Interviewer: The target is an Hpt domain-containing protein from Oxynema, with this sequence: MFDFERLEEISGGDLEFQREILEAFLEDSRETLVRVRQSWQSQDAGAIADGAHQIKGSSSNVGASSIQKIALELESQAKQGNLTDTLACIEGLEEQLDGVSLFIRERLSA

The starting nanobody is: EVQLVESGGGLVQAGGSLRLSCVASGITFGLGLMAWYRQPPGNERDWVATIFRDLTAYADSVKGRFTVSRDNAKNTLYLQMNSLEPEDTATYYCWDFDREIWGQGTLVTVSS

The predicted pose of the binder on its target:
Amino acid sequence: MFDFERLEEISGGDLEFQREILEAFLEDSRETLVRVRQSWQSQDAGAIADGAHQIKGSSSNVGASSIQKIALELESQAKQGNLTDTLACIEGLEEQLDGVSLFIRERLSA
Amino acid sequence: EVQLVESGGGLVQAGGSLRLSCVASGITFGLGLMAWYRQPPGNERDWVATIFRDLTAYADSVKGRFTVSRDNAKNTLYLQMNSLEPEDTATYYCWDFDREIWGQGTLVTVSS
């Protein structure tokens, strides 16, 4: 799920800072993914690709490797105009973001 | 072309201060994740500080002495370095996590 070395590197091992970054990442990614799902419903491949690109970049920054992989796949499919499997990617991202929420609660709560 | 250009390095006496700048061209920083790293002579590149939105974190060796900030209107990332010590001697780099690019670096030499 996570590249813990990246997460440690960007935070200097500060658990409170890690929690704040991941909470911001989670909030932003969930908002973006809502817009991506709406764009999927309207078959707007460009908007799907843009949202996937945003999630891919922010997940890379915080070391959310599983999310980054799915976001890359979603972006790639949307850029090719191939929307057949993009719903599965969207649902996979939703599930992984729930996993981040759980990780924050279990590991990073004080 | 996307580039990061560090500046503000130089020779300074121990106890002195410097402010480094990292200016982006071809991109806008926004509120993205950026960092300062440093490479002491003959050593590996070490993490110094990270900024994300308004959140900051620092390596233990620089806490209380260094401050990272950004000015989005000027598209510039700053590192304010106070109470400099000889062990702060290094080439300082800025890093854009999203685009995975380094600047060219700026040399800071702190003499005793």
């Amino acid at each position: 799920m996570f590249d813990f070395e990246r997460l440690e590197e960007i935070s200097g091992g500060d658990l409170e800072f890690q929690r704040e970054i991941l909470e911001a990442f989670l909030e932003d990614s969930r908002e973006t993914l809502v817009r991506v799902r709406q764009s999927w419903q309207s078959q707007d491949a460009g908007a799907i690709a843009d949202g996937a690109h945003q999630i891919k970049g922010s997940s890379s920054n915080v070391g959310a490797s599983s999310i980054q992989k799915i976001a890359l796949e979603l972006e790639s499919q949307a850029k090719q105009g191939n929307l057949t499997d993009t719903l599965a990617c969207i649902e996979g991202l939703e599930e992984q973001l729930d996993g981040v929420s759980l990780f924050i609660r279990e590991r990073l709560s004080a | 072309e996307v580039q990061l250009v560090e500046s503000g390095g130089g020779l300074v006496q121990a106890g002195g201060s410097l402010r480094l700048s990292c200016v982006a061209s071809g991109i806008t920083f926004g509120l993205g994740l950026m960092a300062w790293y440093r490479q002491p002579p003959g050593n590996e590149r070490d993490w110094v500080a990270t900024i994300f939105r308004d959140l900051t974190a620092y390596a233990d060796s620089v806490k209380g002495r260094f401050t990272v900030s950004r000015d989005n209107a000027k598209n510039t990332l700053y590192l304010q370095m106070n109470s400099l010590e000889p062990e702060d001697t290094a080439t300082y780099y800025c890093w854009d996590f999203d685009r995975e690019i380094w600047g060219q670096g700026t040399l800071v030499t702190v003499s005793s």

Designer: Nothing here comes from an assay; the structures and all effects on binding are a model's predictions.

Interviewer: Numbering sequentially along the nanobody, is binding preserved, improved or reduced following F97→Y?

Designer: Improved, the model predicts, so this mutant becomes the incumbent. In CDR3, F97 rests against the target's R6 and I10. Tyrosine keeps I10 and trades R6 for N61, where it both packs and forms a backbone hydrogen bond. Elsewhere, the binder's W47 picks up target E9 and its F52 picks up target F17, while its L33 leaves I10. A ring with a polar tip seems to suit this partly polar patch.

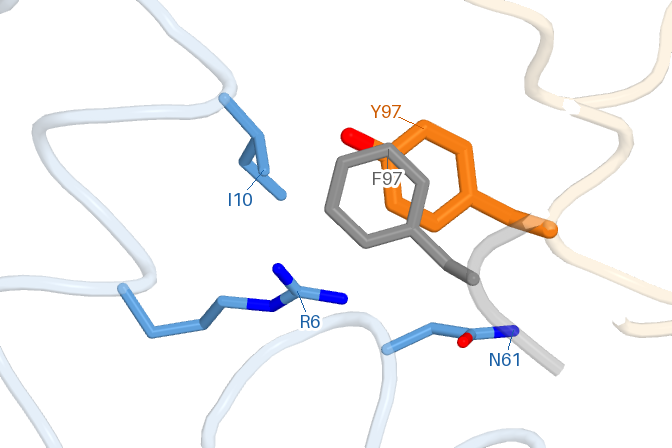
F97→Y near target R6, I10 and N61, with the old side chain gray, the new one orange and target residues blue. Each close-up shows one of several predicted models, with close polar atoms joined by dashes; a bond that most other predictions lack is treated as absent in the text.

Interviewer: What do you expect L55→P/Y58→F/Y97→Q to do to complex formation?

Designer: It is predicted to be strongly disfavoured. In the incumbent, L55 in CDR2 lies against target F17 and E20, Y58 only grazes target G12, and Y97 holds target I10 and N61. Proline constrains the backbone and glutamine removes a ring, so either could be costly. The mutant has no reliable placement, and I can't separate the causes.

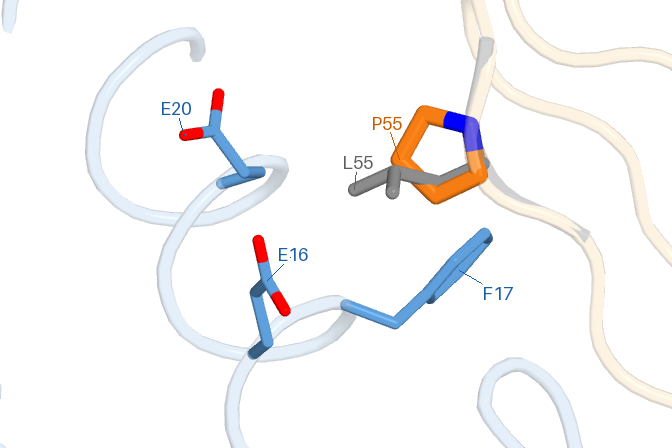
L55→P laid onto the earlier design's pose, near target E16, F17 and E20.

Interviewer: Does I51→L/F52→L/D98→E undermine what the incumbent already does well?

Designer: Yes, badly, according to the prediction. F52 in CDR2 spreads over the target's F17, E20, I21 and A24, whereas I51 just brushes target F17 and D98 just brushes target N61. A branched leucine may fit that surface poorly, but no dependable complex emerges to show it.

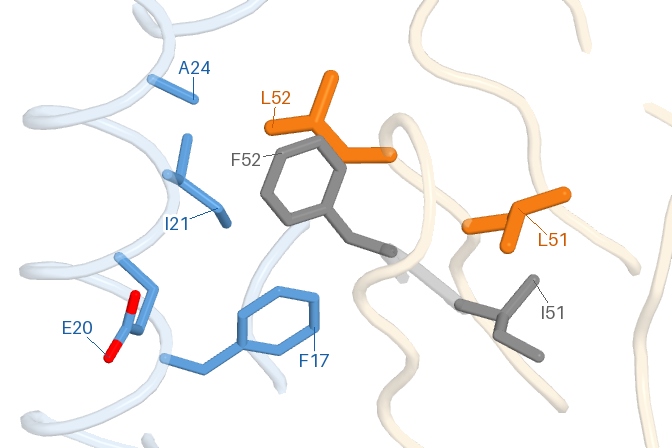
F52→L and I51→L near target F17, E20, I21 and A24.

Interviewer: How would T50→I/D98→H/E100→Q change the interaction?

Designer: It would be expected to weaken it greatly, leaving the binding geometry uncertain. T50 in CDR2 hydrogen-bonds to the backbone of target I10 and touches F17. Isoleucine has no hydroxyl for that bond, which makes it my main suspect. The binder's D98 and E100 hardly meet the target, though both lose their charge here.

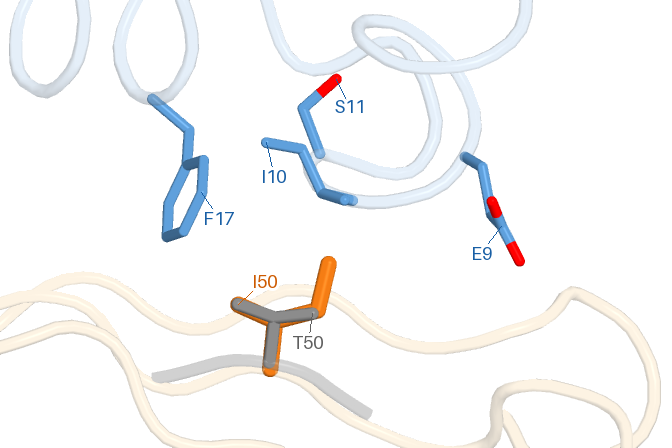
T50→I laid onto the earlier design's pose, near target E9, I10, S11 and F17.

Interviewer: Is binding preserved, improved or reduced with R53→K alone?

Designer: Reduced, in the model. R53 in CDR2 forms a salt bridge with target E20, and with lysine the binder has no convincing position. The positive charge survives, so arginine's longer reach or its forked hydrogen-bonding group probably matters too.

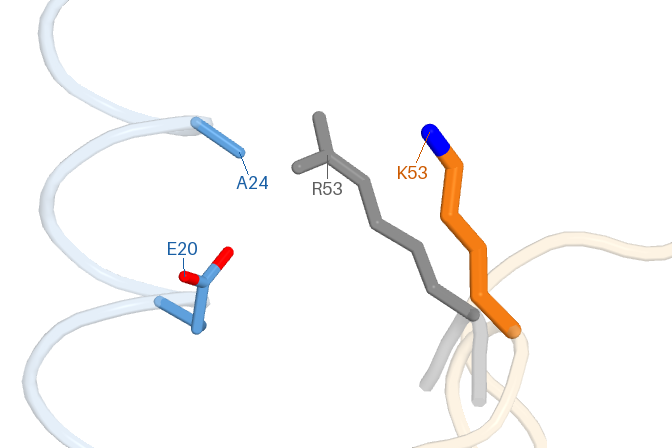
R53→K laid onto the earlier design's pose, near target E20 and A24.

Interviewer: What is your forecast for complex formation with F52→Y/R53→F/T56→Y?

Designer: It is predicted to be heavily disfavoured. Phenylalanine at 53 cannot form the salt bridge to target E20, and tyrosine at 52 brings a hydroxyl to the largely hydrophobic patch around target I21. T56, which only skims target D14 and F17, also becomes much bulkier. Without a trustworthy structure, these remain possible reasons.

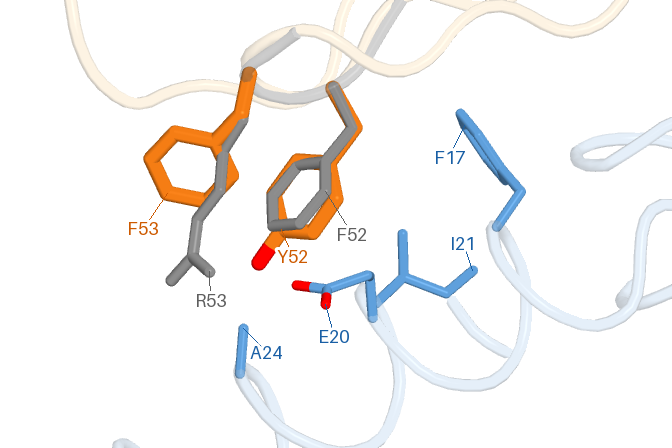
F52→Y and R53→F laid onto the earlier design's pose, near target F17, E20, I21 and A24.

Interviewer: Does F52→V/L55→M/Y97→N undermine the incumbent's strengths?

Designer: Yes, it is predicted to. Valine shortens the side chain covering target I21 and A24, methionine changes the shape lying on F17 and E20, and asparagine removes the ring beside I10. Lost packing is plausible, although the model cannot place this mutant with confidence.

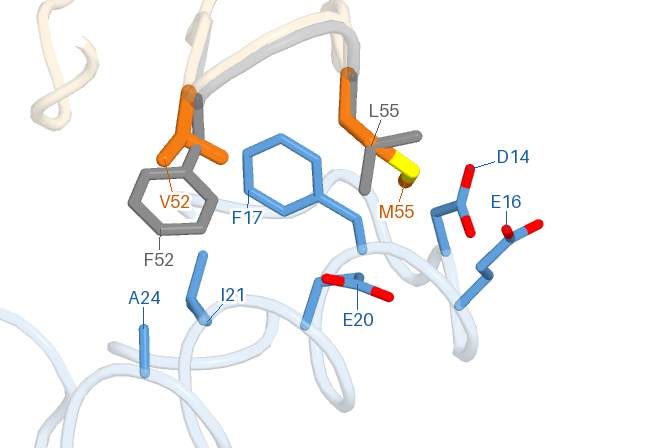
F52→V and L55→M laid onto the earlier design's pose, near target F17, E20, I21 and A24.

Interviewer: How would A57→I/Y58→L/Y97→Q affect the interaction?

Designer: It would weaken it, by the model's estimate, and the new contacts are uncertain. A57 in CDR2 sits against target S11, where isoleucine may be too bulky or too greasy. Y58 has little contact to lose, but glutamine at 97 again gives up the ring on target I10 and N61.

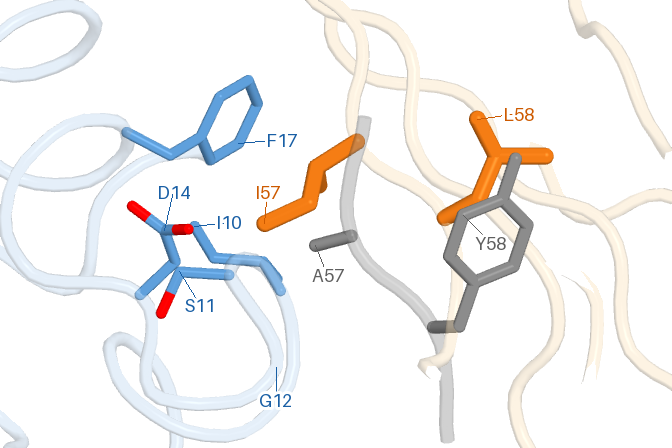
A57→I and Y58→L near target I10, S11, G12, D14 and F17.

Interviewer: Is binding preserved, improved or reduced following R53→F/L55→Y/E100→L?

Designer: Sharply reduced in the prediction, with no credible arrangement of the pair. The mutant gives up the salt bridge to target E20 and puts a large ring where L55 meets target F17. E100 in CDR3 is only on the fringe, near target G57 and N61. Lost charge pairing and crowding could both contribute.

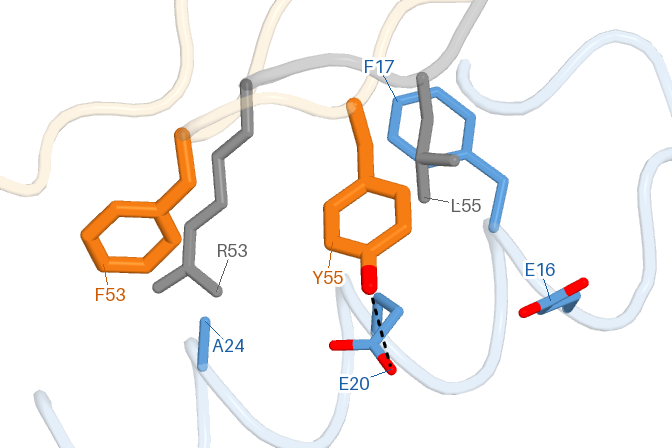
L55→Y and R53→F near target E16, F17, E20 and A24.

Interviewer: What do you predict for complex formation with G32→E/F52→M/A57→T?

Designer: It is predicted to be strongly favoured, and this mutant takes over as incumbent. T57 keeps alanine's contact with target S11, adds F17 and D14, and hydrogen-bonds to D14. M52 keeps target I21, gives up F17, E20 and A24, and reaches V62. Position 32, in CDR1, has no lasting target contact before or after.

The neighbours adjust too. The binder's R53 now pairs with target D28, and L55 extends to target I21. Binder W47 leaves target E9, while Y97 stops packing against target N61 and lies on R6, E9 and I10. This mutant alone cannot tell us which mutation deserves the credit.

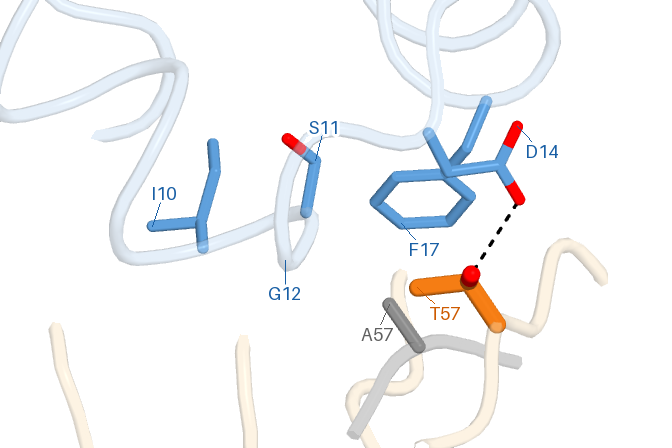
A57→T near target I10, S11, G12, D14 and F17.

Interviewer: Does R53→N/L55→K/T56→M undermine what this incumbent does well?

Designer: Yes, severely, the model suggests, and it finds no clear way to dock the mutant. Asparagine cannot make a salt bridge with target D28, and lysine puts a charge where leucine covers target F17 and I21. Those seem likelier causes than the change at T56, which scarcely reaches target F17.

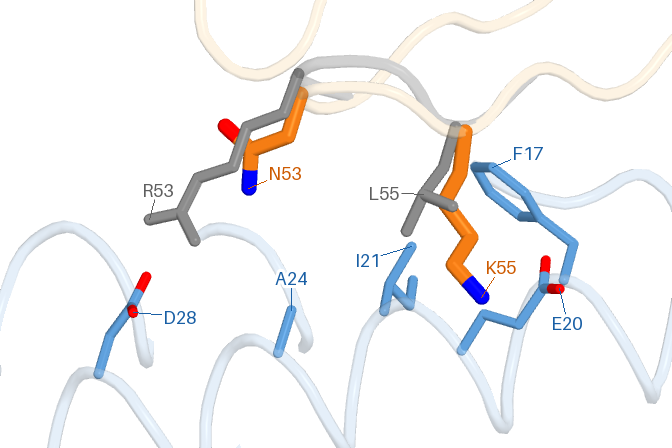
L55→K and R53→N laid onto the earlier design's pose, near target F17, E20, I21, A24 and D28.

Interviewer: How would T57→A/Y97→F/D98→E change the interaction?

Designer: It would be expected to weaken it. Alanine still touches target D14 and F17 but loses S11 and the hydrogen bond to D14. F97 keeps target E9 and I10, exchanging its packing on R6 for a backbone hydrogen bond. E98 loses the hydrogen bond that D98 makes to target N61. The result fits the hydroxyls at 57 and 97 being useful, without isolating either.

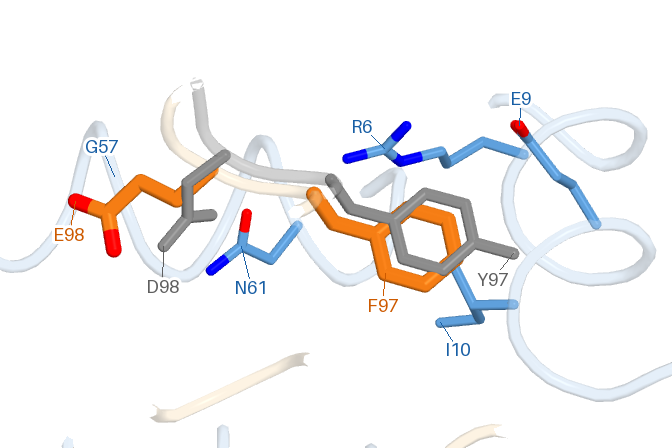
Y97→F and D98→E near target R6, E9, I10, G57 and N61.

Interviewer: Is binding preserved, improved or reduced following the reversion M52→F?

Designer: Reduced, as modelled. Phenylalanine keeps target I21 and regains F17 and A24 but loses V62, and the binder's L55 comes away from I21. This single change shows that methionine is preferred in this background. Its slender, flexible chain may reach V62 while leaving room for L55.

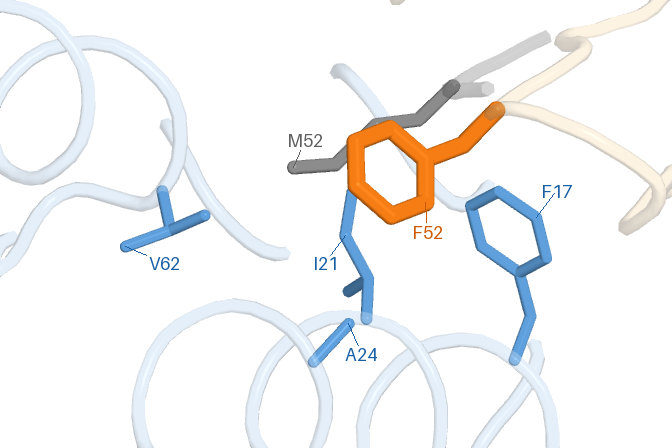
M52→F near target F17, I21, A24 and V62.

Interviewer: What should L55→V/Y97→H do to complex formation?

Designer: It is predicted to be strongly disfavoured. The shorter valine keeps target F17 and E20 but no longer reaches I21. Histidine keeps target I10 but loses R6 and E9. Both side chains shrink and cover less of the target, which probably explains the drop.

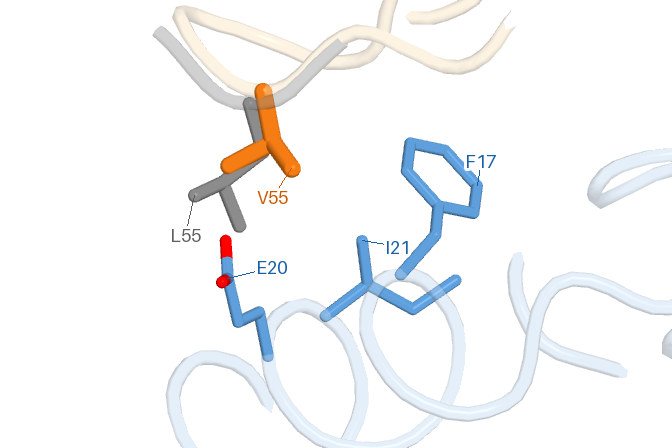
L55→V near target F17, E20 and I21.

Interviewer: Does L55→I/D98→E undermine the incumbent?

Designer: No, it is predicted to build on it, and both mutations carry forward into a new incumbent. I55 meets the same target residues as leucine: F17, E20 and I21. E98 loses the hydrogen bond to target N61 and only grazes R6 and N61. The contacts don't explain the gain. Isoleucine's branching may fit better, but neither mutation is tested alone.

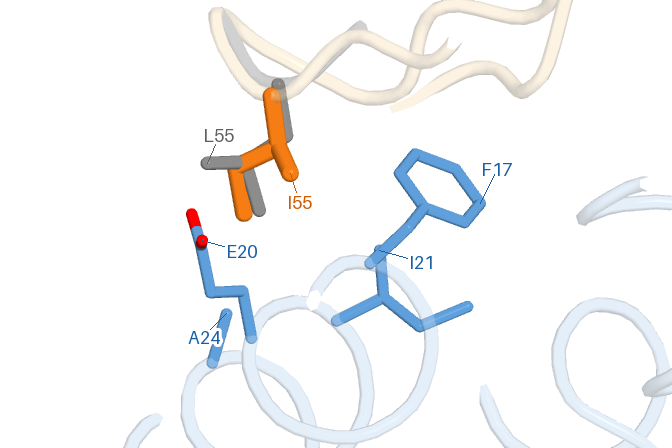
L55→I near target F17, E20, I21 and A24.

Interviewer: How would T50→H/T57→I change the interaction?

Designer: It would weaken it greatly in the model, with no settled binding mode. T50 hydrogen-bonds to the backbone of target I10, T57 does so to target D14, and both touch target F17. Both replacements are larger and lack the hydroxyl, so crowding and lost hydrogen bonds are plausible causes.

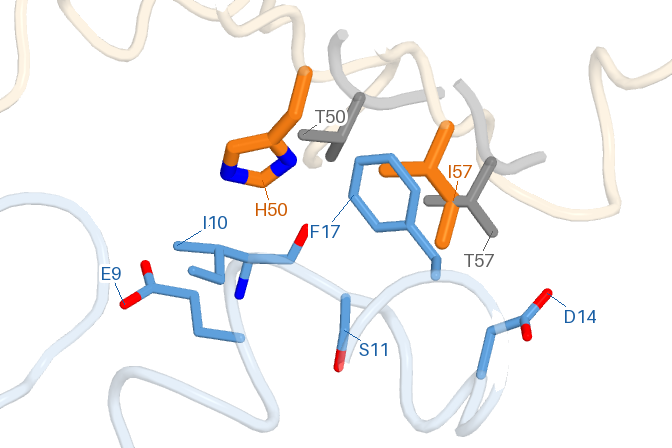
T57→I and T50→H near target E9, I10, S11, D14 and F17.

Interviewer: Which design comes out best overall?

Designer: The one carrying G32→E/F52→M/L55→I/A57→T/F97→Y/D98→E. It is predicted to bind far better than the starting nanobody, though its modelled interface is only moderately confident. Its sequence is: EVQLVESGGGLVQAGGSLRLSCVASGITFGLELMAWYRQPPGNERDWVATIMRDITTYADSVKGRFTVSRDNAKNTLYLQMNSLEPEDTATYYCWDYEREIWGQGTLVTVSS

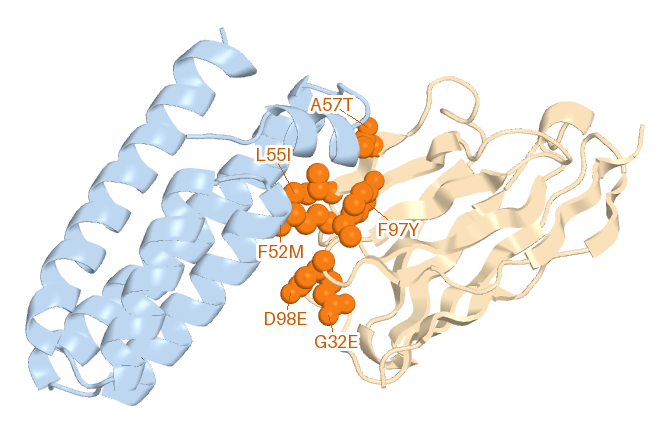
The whole final complex, with the target pale blue, the binder pale orange and side chains that differ from the start as orange spheres.

Interviewer: So what does this target want from a binder?

Designer: The predictions favour hydrophobic cover for the target's helical I10, F17, I21 and V62, with polar anchors around it. CDR2 supplies most of that: a flexible methionine at 52 for I21 and V62, and isoleucine or leucine at 55 for F17, E20 and I21. They favour small hydroxyl-bearing threonines at 50 and 57, bonding to the target's I10 backbone and D14, and arginine at 53 to pair with target D28. In CDR3 they favour tyrosine at 97, across target R6, E9 and I10. The binder's L33 on target I10 and N61, and its W47 on target S11 and G12, complete the interface, though neither is varied.

They argue against replacing binder R53, even with lysine, or restoring phenylalanine at 52. Mutants with bulkier residues in place of the threonines, with small, charged or aromatic residues or proline at 55, or with smaller polar residues at 97 also fare worse, but those warnings are less certain because each comes from combined mutations.